# Stepwise changes to a minibinder for phosphopantetheine adenylyltransferase

Target, phosphopantetheine adenylyltransferase: MRRVIYPGSFDPVTNGHLDIIRRATAIYDQLVVGVMVNINKKCRFTVDERVDMLRELTADLDNVHVESSRDLLVDYCRREQFTAIIRGLRTVSDFDGELRMAQMNYNLAGVETIFMVTDQKHNFSSSLAKEVMHAGGNVSHLIAPTVANRMKERFL

Starting binder, 72 residues: GIEIELLSVSKSPGGITVIKIRLRGNIKEVFEFAQELNKRYDVAVVVRELPEDDPNLVDVEATIYVDDSDLN

Backbone model:
Amino acid sequence: MRRVIYPGSFDPVTNGHLDIIRRATAIYDQLVVGVMVNINKKCRFTVDERVDMLRELTADLDNVHVESSRDLLVDYCRREQFTAIIRGLRTVSDFDGELRMAQMNYNLAGVETIFMVTDQKHNFSSSLAKEVMHAGGNVSHLIAPTVANRMKERFL
Amino acid sequence: GIEIELLSVSKSPGGITVIKIRLRGNIKEVFEFAQELNKRYDVAVVVRELPEDDPNLVDVEATIYVDDSDLN
Repeated sequence: MRRVIYPGSFDPVTNGHLDIIRRATAIYDQLVVGVMVNINKKCRFTVDERVDMLRELTADLDNVHVESSRDLLVDYCRREQFTAIIRGLRTVSDFDGELRMAQMNYNLAGVETIFMVTDQKHNFSSSLAKEVMHAGGNVSHLIAPTVANRMKERFL
Repeated sequence: GIEIELLSVSKSPGGITVIKIRLRGNIKEVFEFAQELNKRYDVAVVVRELPEDDPNLVDVEATIYVDDSDLN
């Protein structure tokens, strides 16, 4: 059984994240979407809020499970016995850094990283979605409507 | 330039052809090649080698998922 993890902050989840989730569920038997907790990073939403948004938006996908973890990613992968880590690729500069991290994770824990190339139409960050909303712009191509409503209530 | 080597062509259930290729070359050119393919197909990339003597050189395996309806 091919059980894989898609780790991230998901603060909040974007249409780019959802694209990768849906594509991965077509290839792998089980996908865990892992909300990784970094106490040194200020997040816009709590861990519970981020998990809730992901569960709501993936409820139609039977092979997706949303979890959170405070562990280092490699320790979490080792404990949960994931066969691979899924990562999105957006830019050349991300690619270089992500390739080095992938090699390190393999050397430390034997966990392979599978990069899924991000469609250019989804090549946006959560920060961009907030900026567009602040400017009064349409965010429907960046984030789901329920996520946009939560951002509006929280930050506008 | 990039070096492209066909590694395998296989069929999976559901009418999907799975093509694996090796891409070796400059990191920017490899990324751009994968990105161009991703305009039409799902593409997944795995690191094969990051040569220590050239930090801009990468060696990756790309897996391309092709719906058989797109082969005609």

In the starting model, binder strand 3 paired with the target strand carrying F115 and V117. Binder helix 1 lay against target V92, F95, L99 and V117, while binder N38 and D42 met target R23. Every structure and binding outcome here was computed, and none was measured.

Each step was compared with the parent sequence, the best design up to that point.

## 1. A34D

Binder A34, in helix 1, only grazed target V117. As for A34D, the binder ended up with far worse predicted binding and no reliable pose. A carboxylate was probably hard to accommodate beside that nonpolar valine.

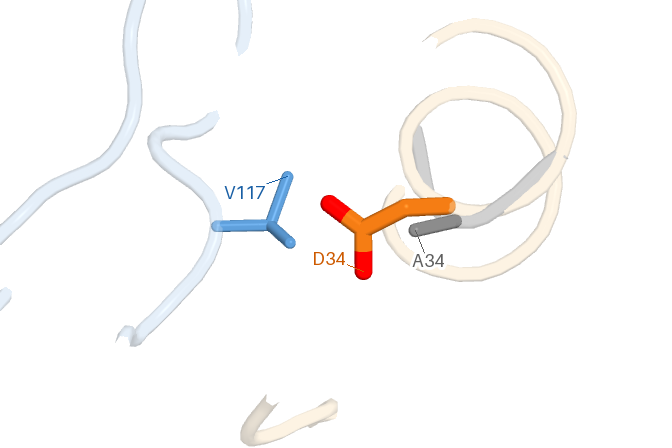
A34D laid onto the parent pose, with the old side chain gray, the new one orange and target V117 blue. Each close-up shows one of several predicted models, with close polar atoms joined by dashes; some don't hold up in repeat predictions, and the text doesn't count them.

## 2. V47L

Binder V47, in strand 3, rested against target L99. V47L was evaluated for its effect on predicted binding, and the call was favorable. Leucine kept L99 and added target Q103, while binder Q35 lost touch with target Q120. The longer side chain likely reached the target helix more fully. This variant became the parent sequence.

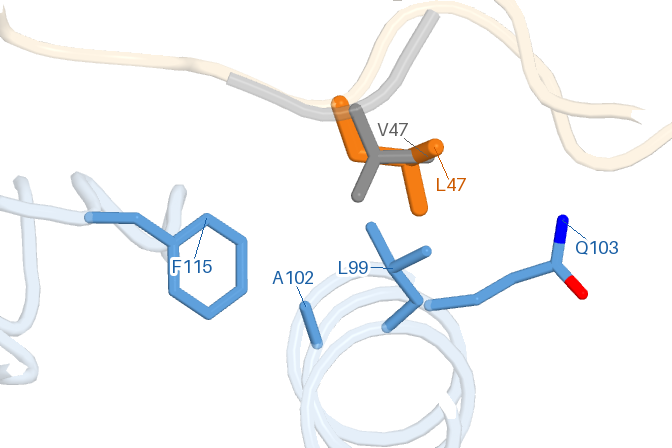
V47L with target L99, A102, Q103 and F115.

## 3. E52K

Binder E52 sat in a loop without lasting target contact. Variant E52K showed essentially no change in predicted affinity and was not kept. Lysine found no steady partner either, which probably explains why reversing the charge mattered so little.

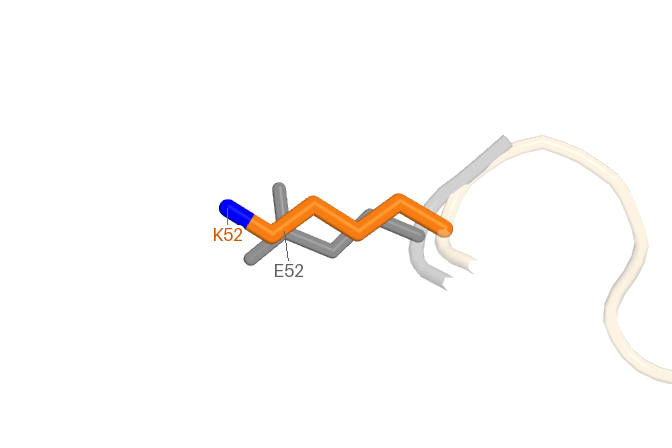
E52K, with no target residue near enough to draw.

## 4. V46Y

Binder V46, in strand 3, lay against target E112 and I114. In the prediction, V46Y seemed to hurt binding badly. Tyrosine kept I114 and hydrogen-bonded to target Y28, but lost E112. The ring may have fitted too poorly beside the paired strands for a hydrogen bond to compensate.

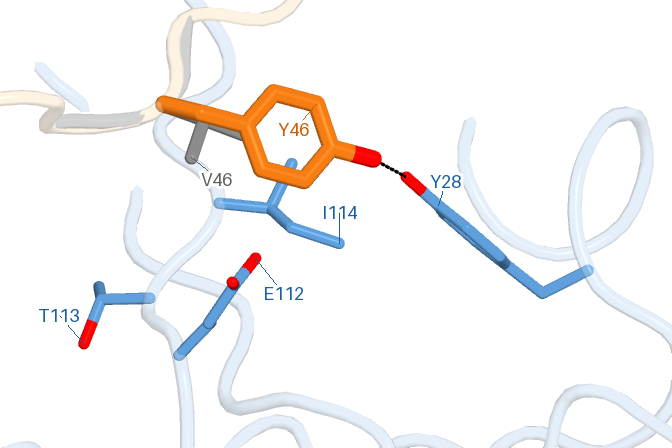
V46Y with target Y28, E112, T113 and I114.

## 5. F31M+D42N

Binder F31, in helix 1, nestled among target L89, R90, T91, V92 and F95, and binder loop residue D42 formed a salt bridge with target R23. With F31M+D42N, the binder was predicted to bind about as well as before, so the parent sequence stayed.

Methionine retained all of the ring's partners except R90. Asparagine gave up the salt bridge but hydrogen-bonded to the R23 backbone and touched target R23 and I27. Both may have been adequate substitutes, or their effects may have cancelled.

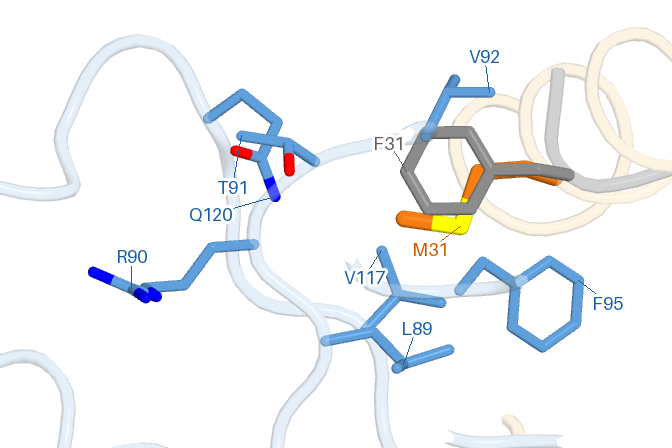
F31M with target L89, R90, T91, V92 and F95.

## 6. A34Y+Q35E

In binder helix 1, A34 brushed target V117 and Q35 leaned on it. A34Y+Q35E was evaluated, and the computed call was strongly unfavorable. No dependable pose emerged. Tyrosine's bulk or glutamate's charge could have disturbed the helix's fit against V117.

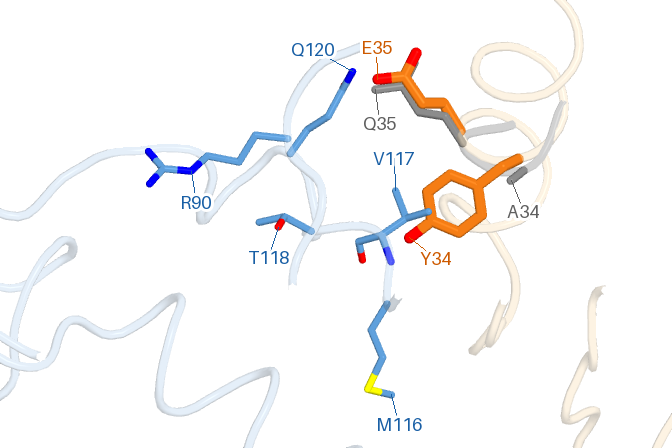
A34Y+Q35E laid onto the parent pose, near target R90, V117 and Q120.

## 7. N38R+V60I

Binder N38, in helix 1, touched target V117 and hydrogen-bonded to its backbone and to target R23. Binder V60, in strand 4, scarcely reached target F95. Variant N38R+V60I showed a large loss in predicted affinity and could not be placed with confidence. Arginine may have broken those hydrogen bonds and repelled R23, though V60I could have contributed.

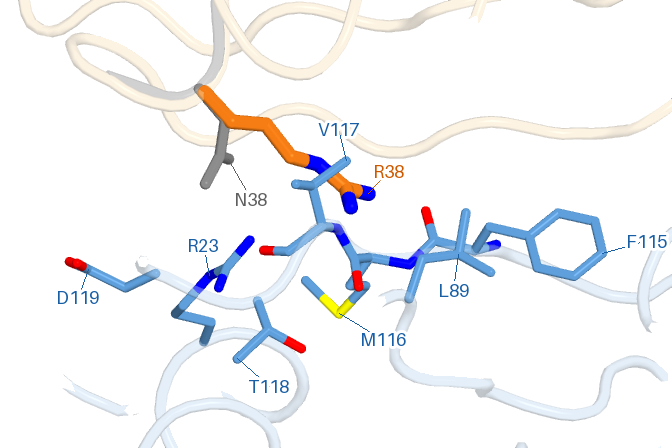
N38R laid onto the parent pose, near target R23, M116 and V117.

## 8. V46T

V46T placed a hydroxyl at the binder strand position touching target E112 and I114. It seemed not to matter much for predicted binding and was not carried forward. Threonine held both contacts, probably because, unlike tyrosine, it shares valine's compact, branched shape.

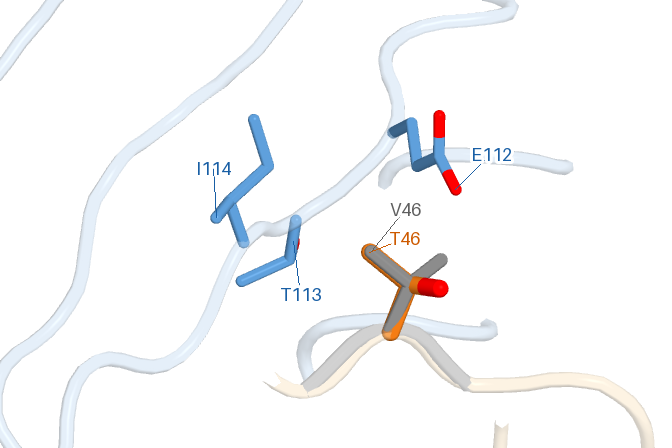
V46T with target E112, T113 and I114.

## 9. V45Y+L47I

In binder strand 3, V45 paired backbone to backbone with target F115, and L47 touched target L99 and Q103. As for V45Y+L47I, the binder ended up binding far worse in the model.

Tyrosine preserved the pairing and lay against target F115 and V117, while isoleucine traded Q103 for F115. Binder Q35, Y41 and V58 gained contacts with target Q120, R23 and F95, respectively, and binder V46 lost target I114. Losing Q103 and I114 may have mattered, but the contacts did not clearly explain so large a drop.

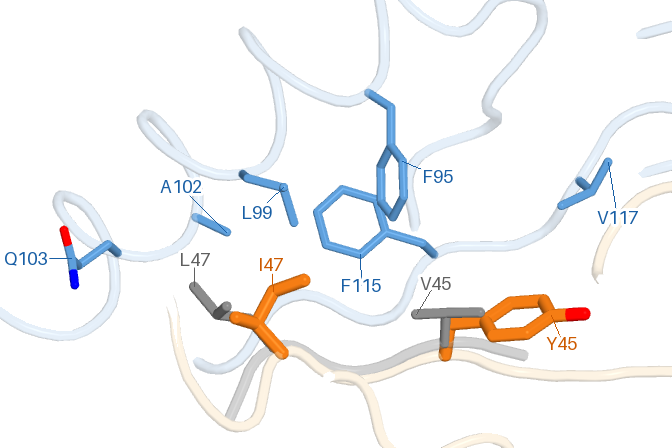
V45Y+L47I with target L99, Q103, F115 and V117.

## 10. L50D

Binder loop residue L50 covered target L99, R100 and Q103. L50D was evaluated for predicted binding, and the call was strongly unfavorable. Aspartate retained only a glancing contact with Q103. Despite the positive R100 nearby, this spot apparently depended on nonpolar packing that a short, charged side chain could not supply.

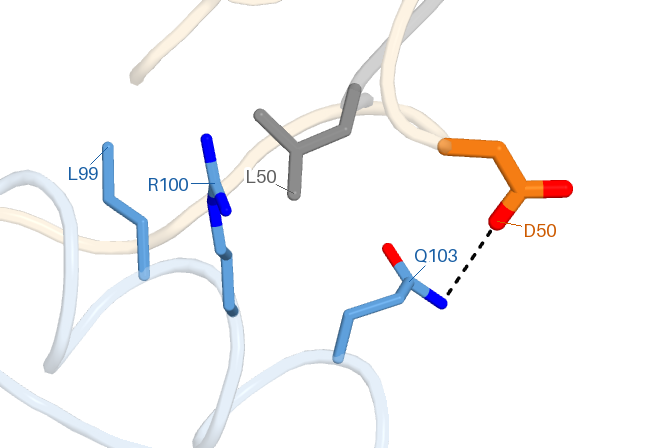
L50D with target L99, R100 and Q103.

## 11. L47W

Binder L47 spanned target L99 and Q103 from strand 3. Variant L47W gave a large loss in computed affinity. Tryptophan met target A102, Q103 and Y106 but left L99, which binder I27 also lost. Binder V43 gained backbone pairing and packing with target V117. The large ring probably eased the binder away from L99.

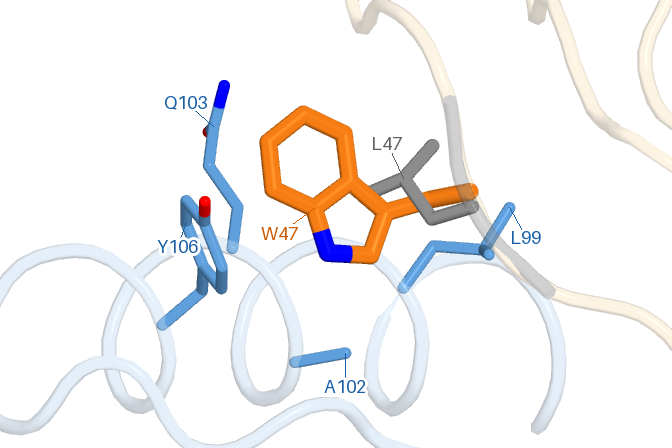
L47W with target L99, A102, Q103 and Y106.

## 12. P55A

Binder loop residue P55 just skimmed target R100. P55A seemed to make little difference to predicted binding and was not kept. The alanine backbone hydrogen-bonded to R100, but such a bond at the rim may do little more than replace one to water.

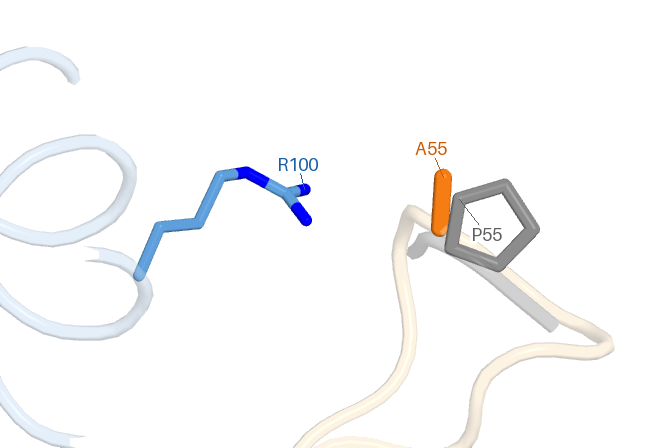
P55A with target R100.

## 13. F31N+V45I

Binder F31 occupied the target patch from L89 to F95, and binder V45 paired with target F115. With F31N+V45I, predicted binding ended up far worse. The model gave no trustworthy pose. Small, polar asparagine likely covered the patch poorly, although its effect was not separated from that of V45I.

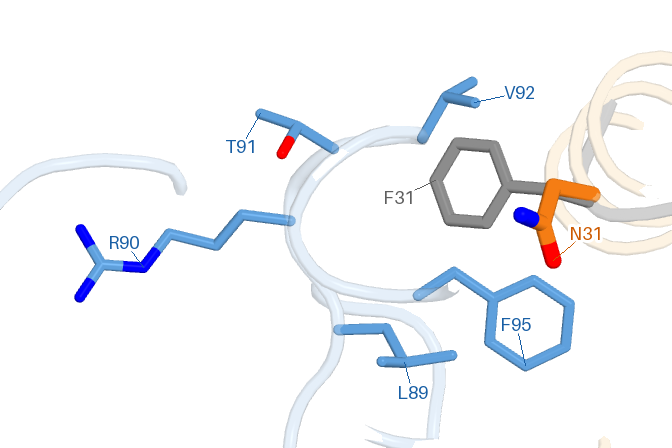
F31N laid onto the parent pose, near target L89, R90, T91, V92 and F95.

## 14. A44K+L50F

Binder A44, in strand 3, lightly touched target I114 and F115, while binder L50 rested on target L99, R100 and Q103. A44K+L50F was evaluated, and the predicted effect was strongly unfavorable. No pose was convincing. Lysine may have brought charge too near the nonpolar strand, or phenylalanine may have crowded the target helix.

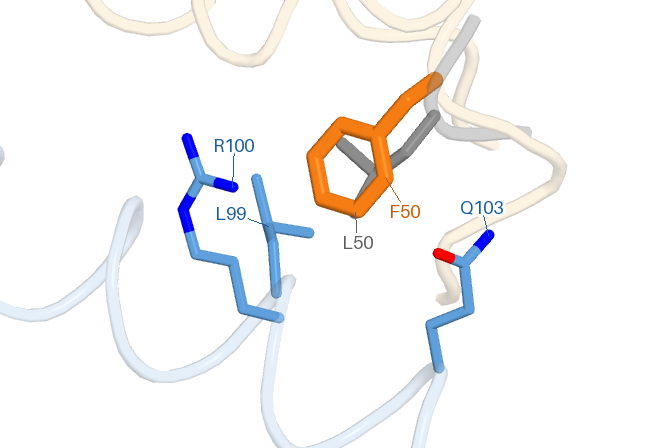
L50F laid onto the parent pose, near target L99, R100 and Q103.

## 15. Q35R+V46T

Binder Q35 contacted target V117, and binder V46 contacted target E112 and I114. Variant Q35R+V46T suffered a large loss in predicted affinity and had no reliable placement. Since V46T alone had been neutral, arginine was the likelier cause, perhaps through its length or repulsion from target R90.

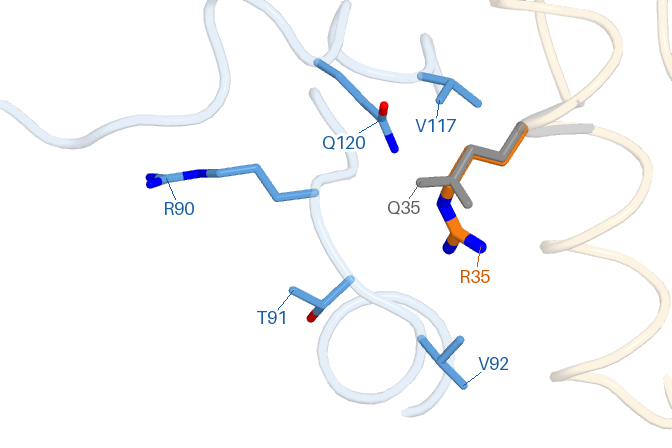
Q35R laid onto the parent pose, near target R90, V117 and Q120.

## 16. F31S+L47F

Binder F31 sat in the patch around target V92 and F95, and binder L47 lay on target L99 and Q103. F31S+L47F seemed to hurt predicted binding severely, leaving the pose uncertain. Serine may have left the patch uncovered, and phenylalanine may have been too bulky at position 47, but neither change was tried alone.

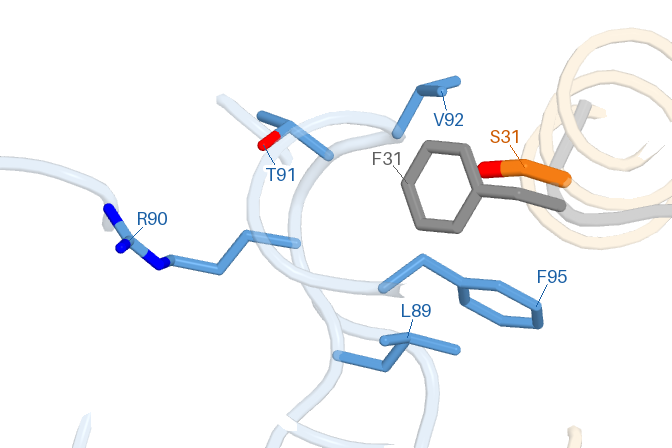
F31S with target L89, R90, T91, V92 and F95.

## 17. D42E+A44T

Binder loop residue D42 was salt-bridged to target R23, and binder A44, in strand 3, hardly reached target I114 and F115. As for D42E+A44T, the binder ended up with better predicted binding, and both changes were kept.

Glutamate preserved the salt bridge and also reached target I27, while threonine settled against target I114. Each slightly larger side chain plausibly closed a gap, though the gain could not be assigned to either.

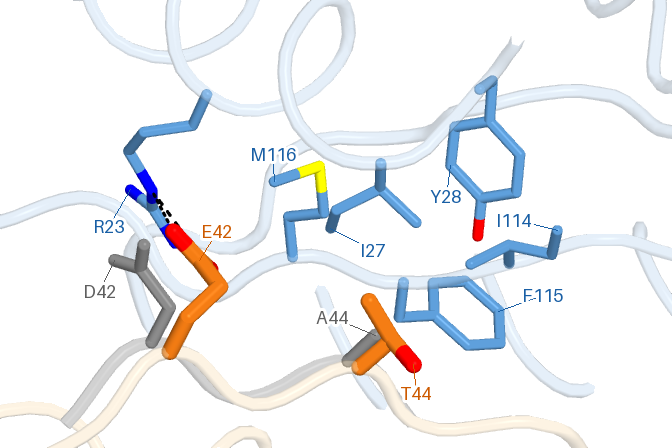
D42E+A44T with target R23, I27, I114 and F115.

## The final design and what the target favors

The best design, V47L+D42E+A44T, had a confidently modelled interface and was predicted to bind far better than the start.

Final binder: GIEIELLSVSKSPGGITVIKIRLRGNIKEVFEFAQELNKRYEVTVVLRELPEDDPNLVDVEATIYVDDSDLN

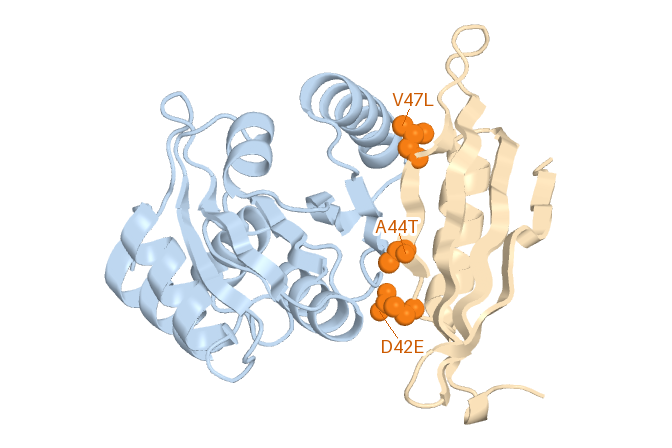
The final complex, with the target pale blue, the binder pale orange and the changed side chains as orange spheres.

The predictions favored nonpolar cover of the target surface from L89 to Q103. That meant leucines at binder positions 47 and 50, both on target L99 and Q103, and a large hydrophobic residue at 31, where methionine was tolerated alongside D42N.

Along the target strand, they favored backbone pairing through binder V45, flanked by compact side chains: threonine at 44 and valine or threonine at 46. Target R23 was held by a hydrogen bond from binder N38 and a salt bridge from binder E42, which was tried only together with T44.

The predictions argued against aspartate at binder positions 34 and 50, tyrosine at 46, tryptophan at 47 and probably arginine at 35. Small polar residues at 31 and arginine at 38 were suspect only from paired changes. Changes at loop positions 52 and 55 did little. Overall, modest extensions that preserved existing packing fared better than large rings that found new partners.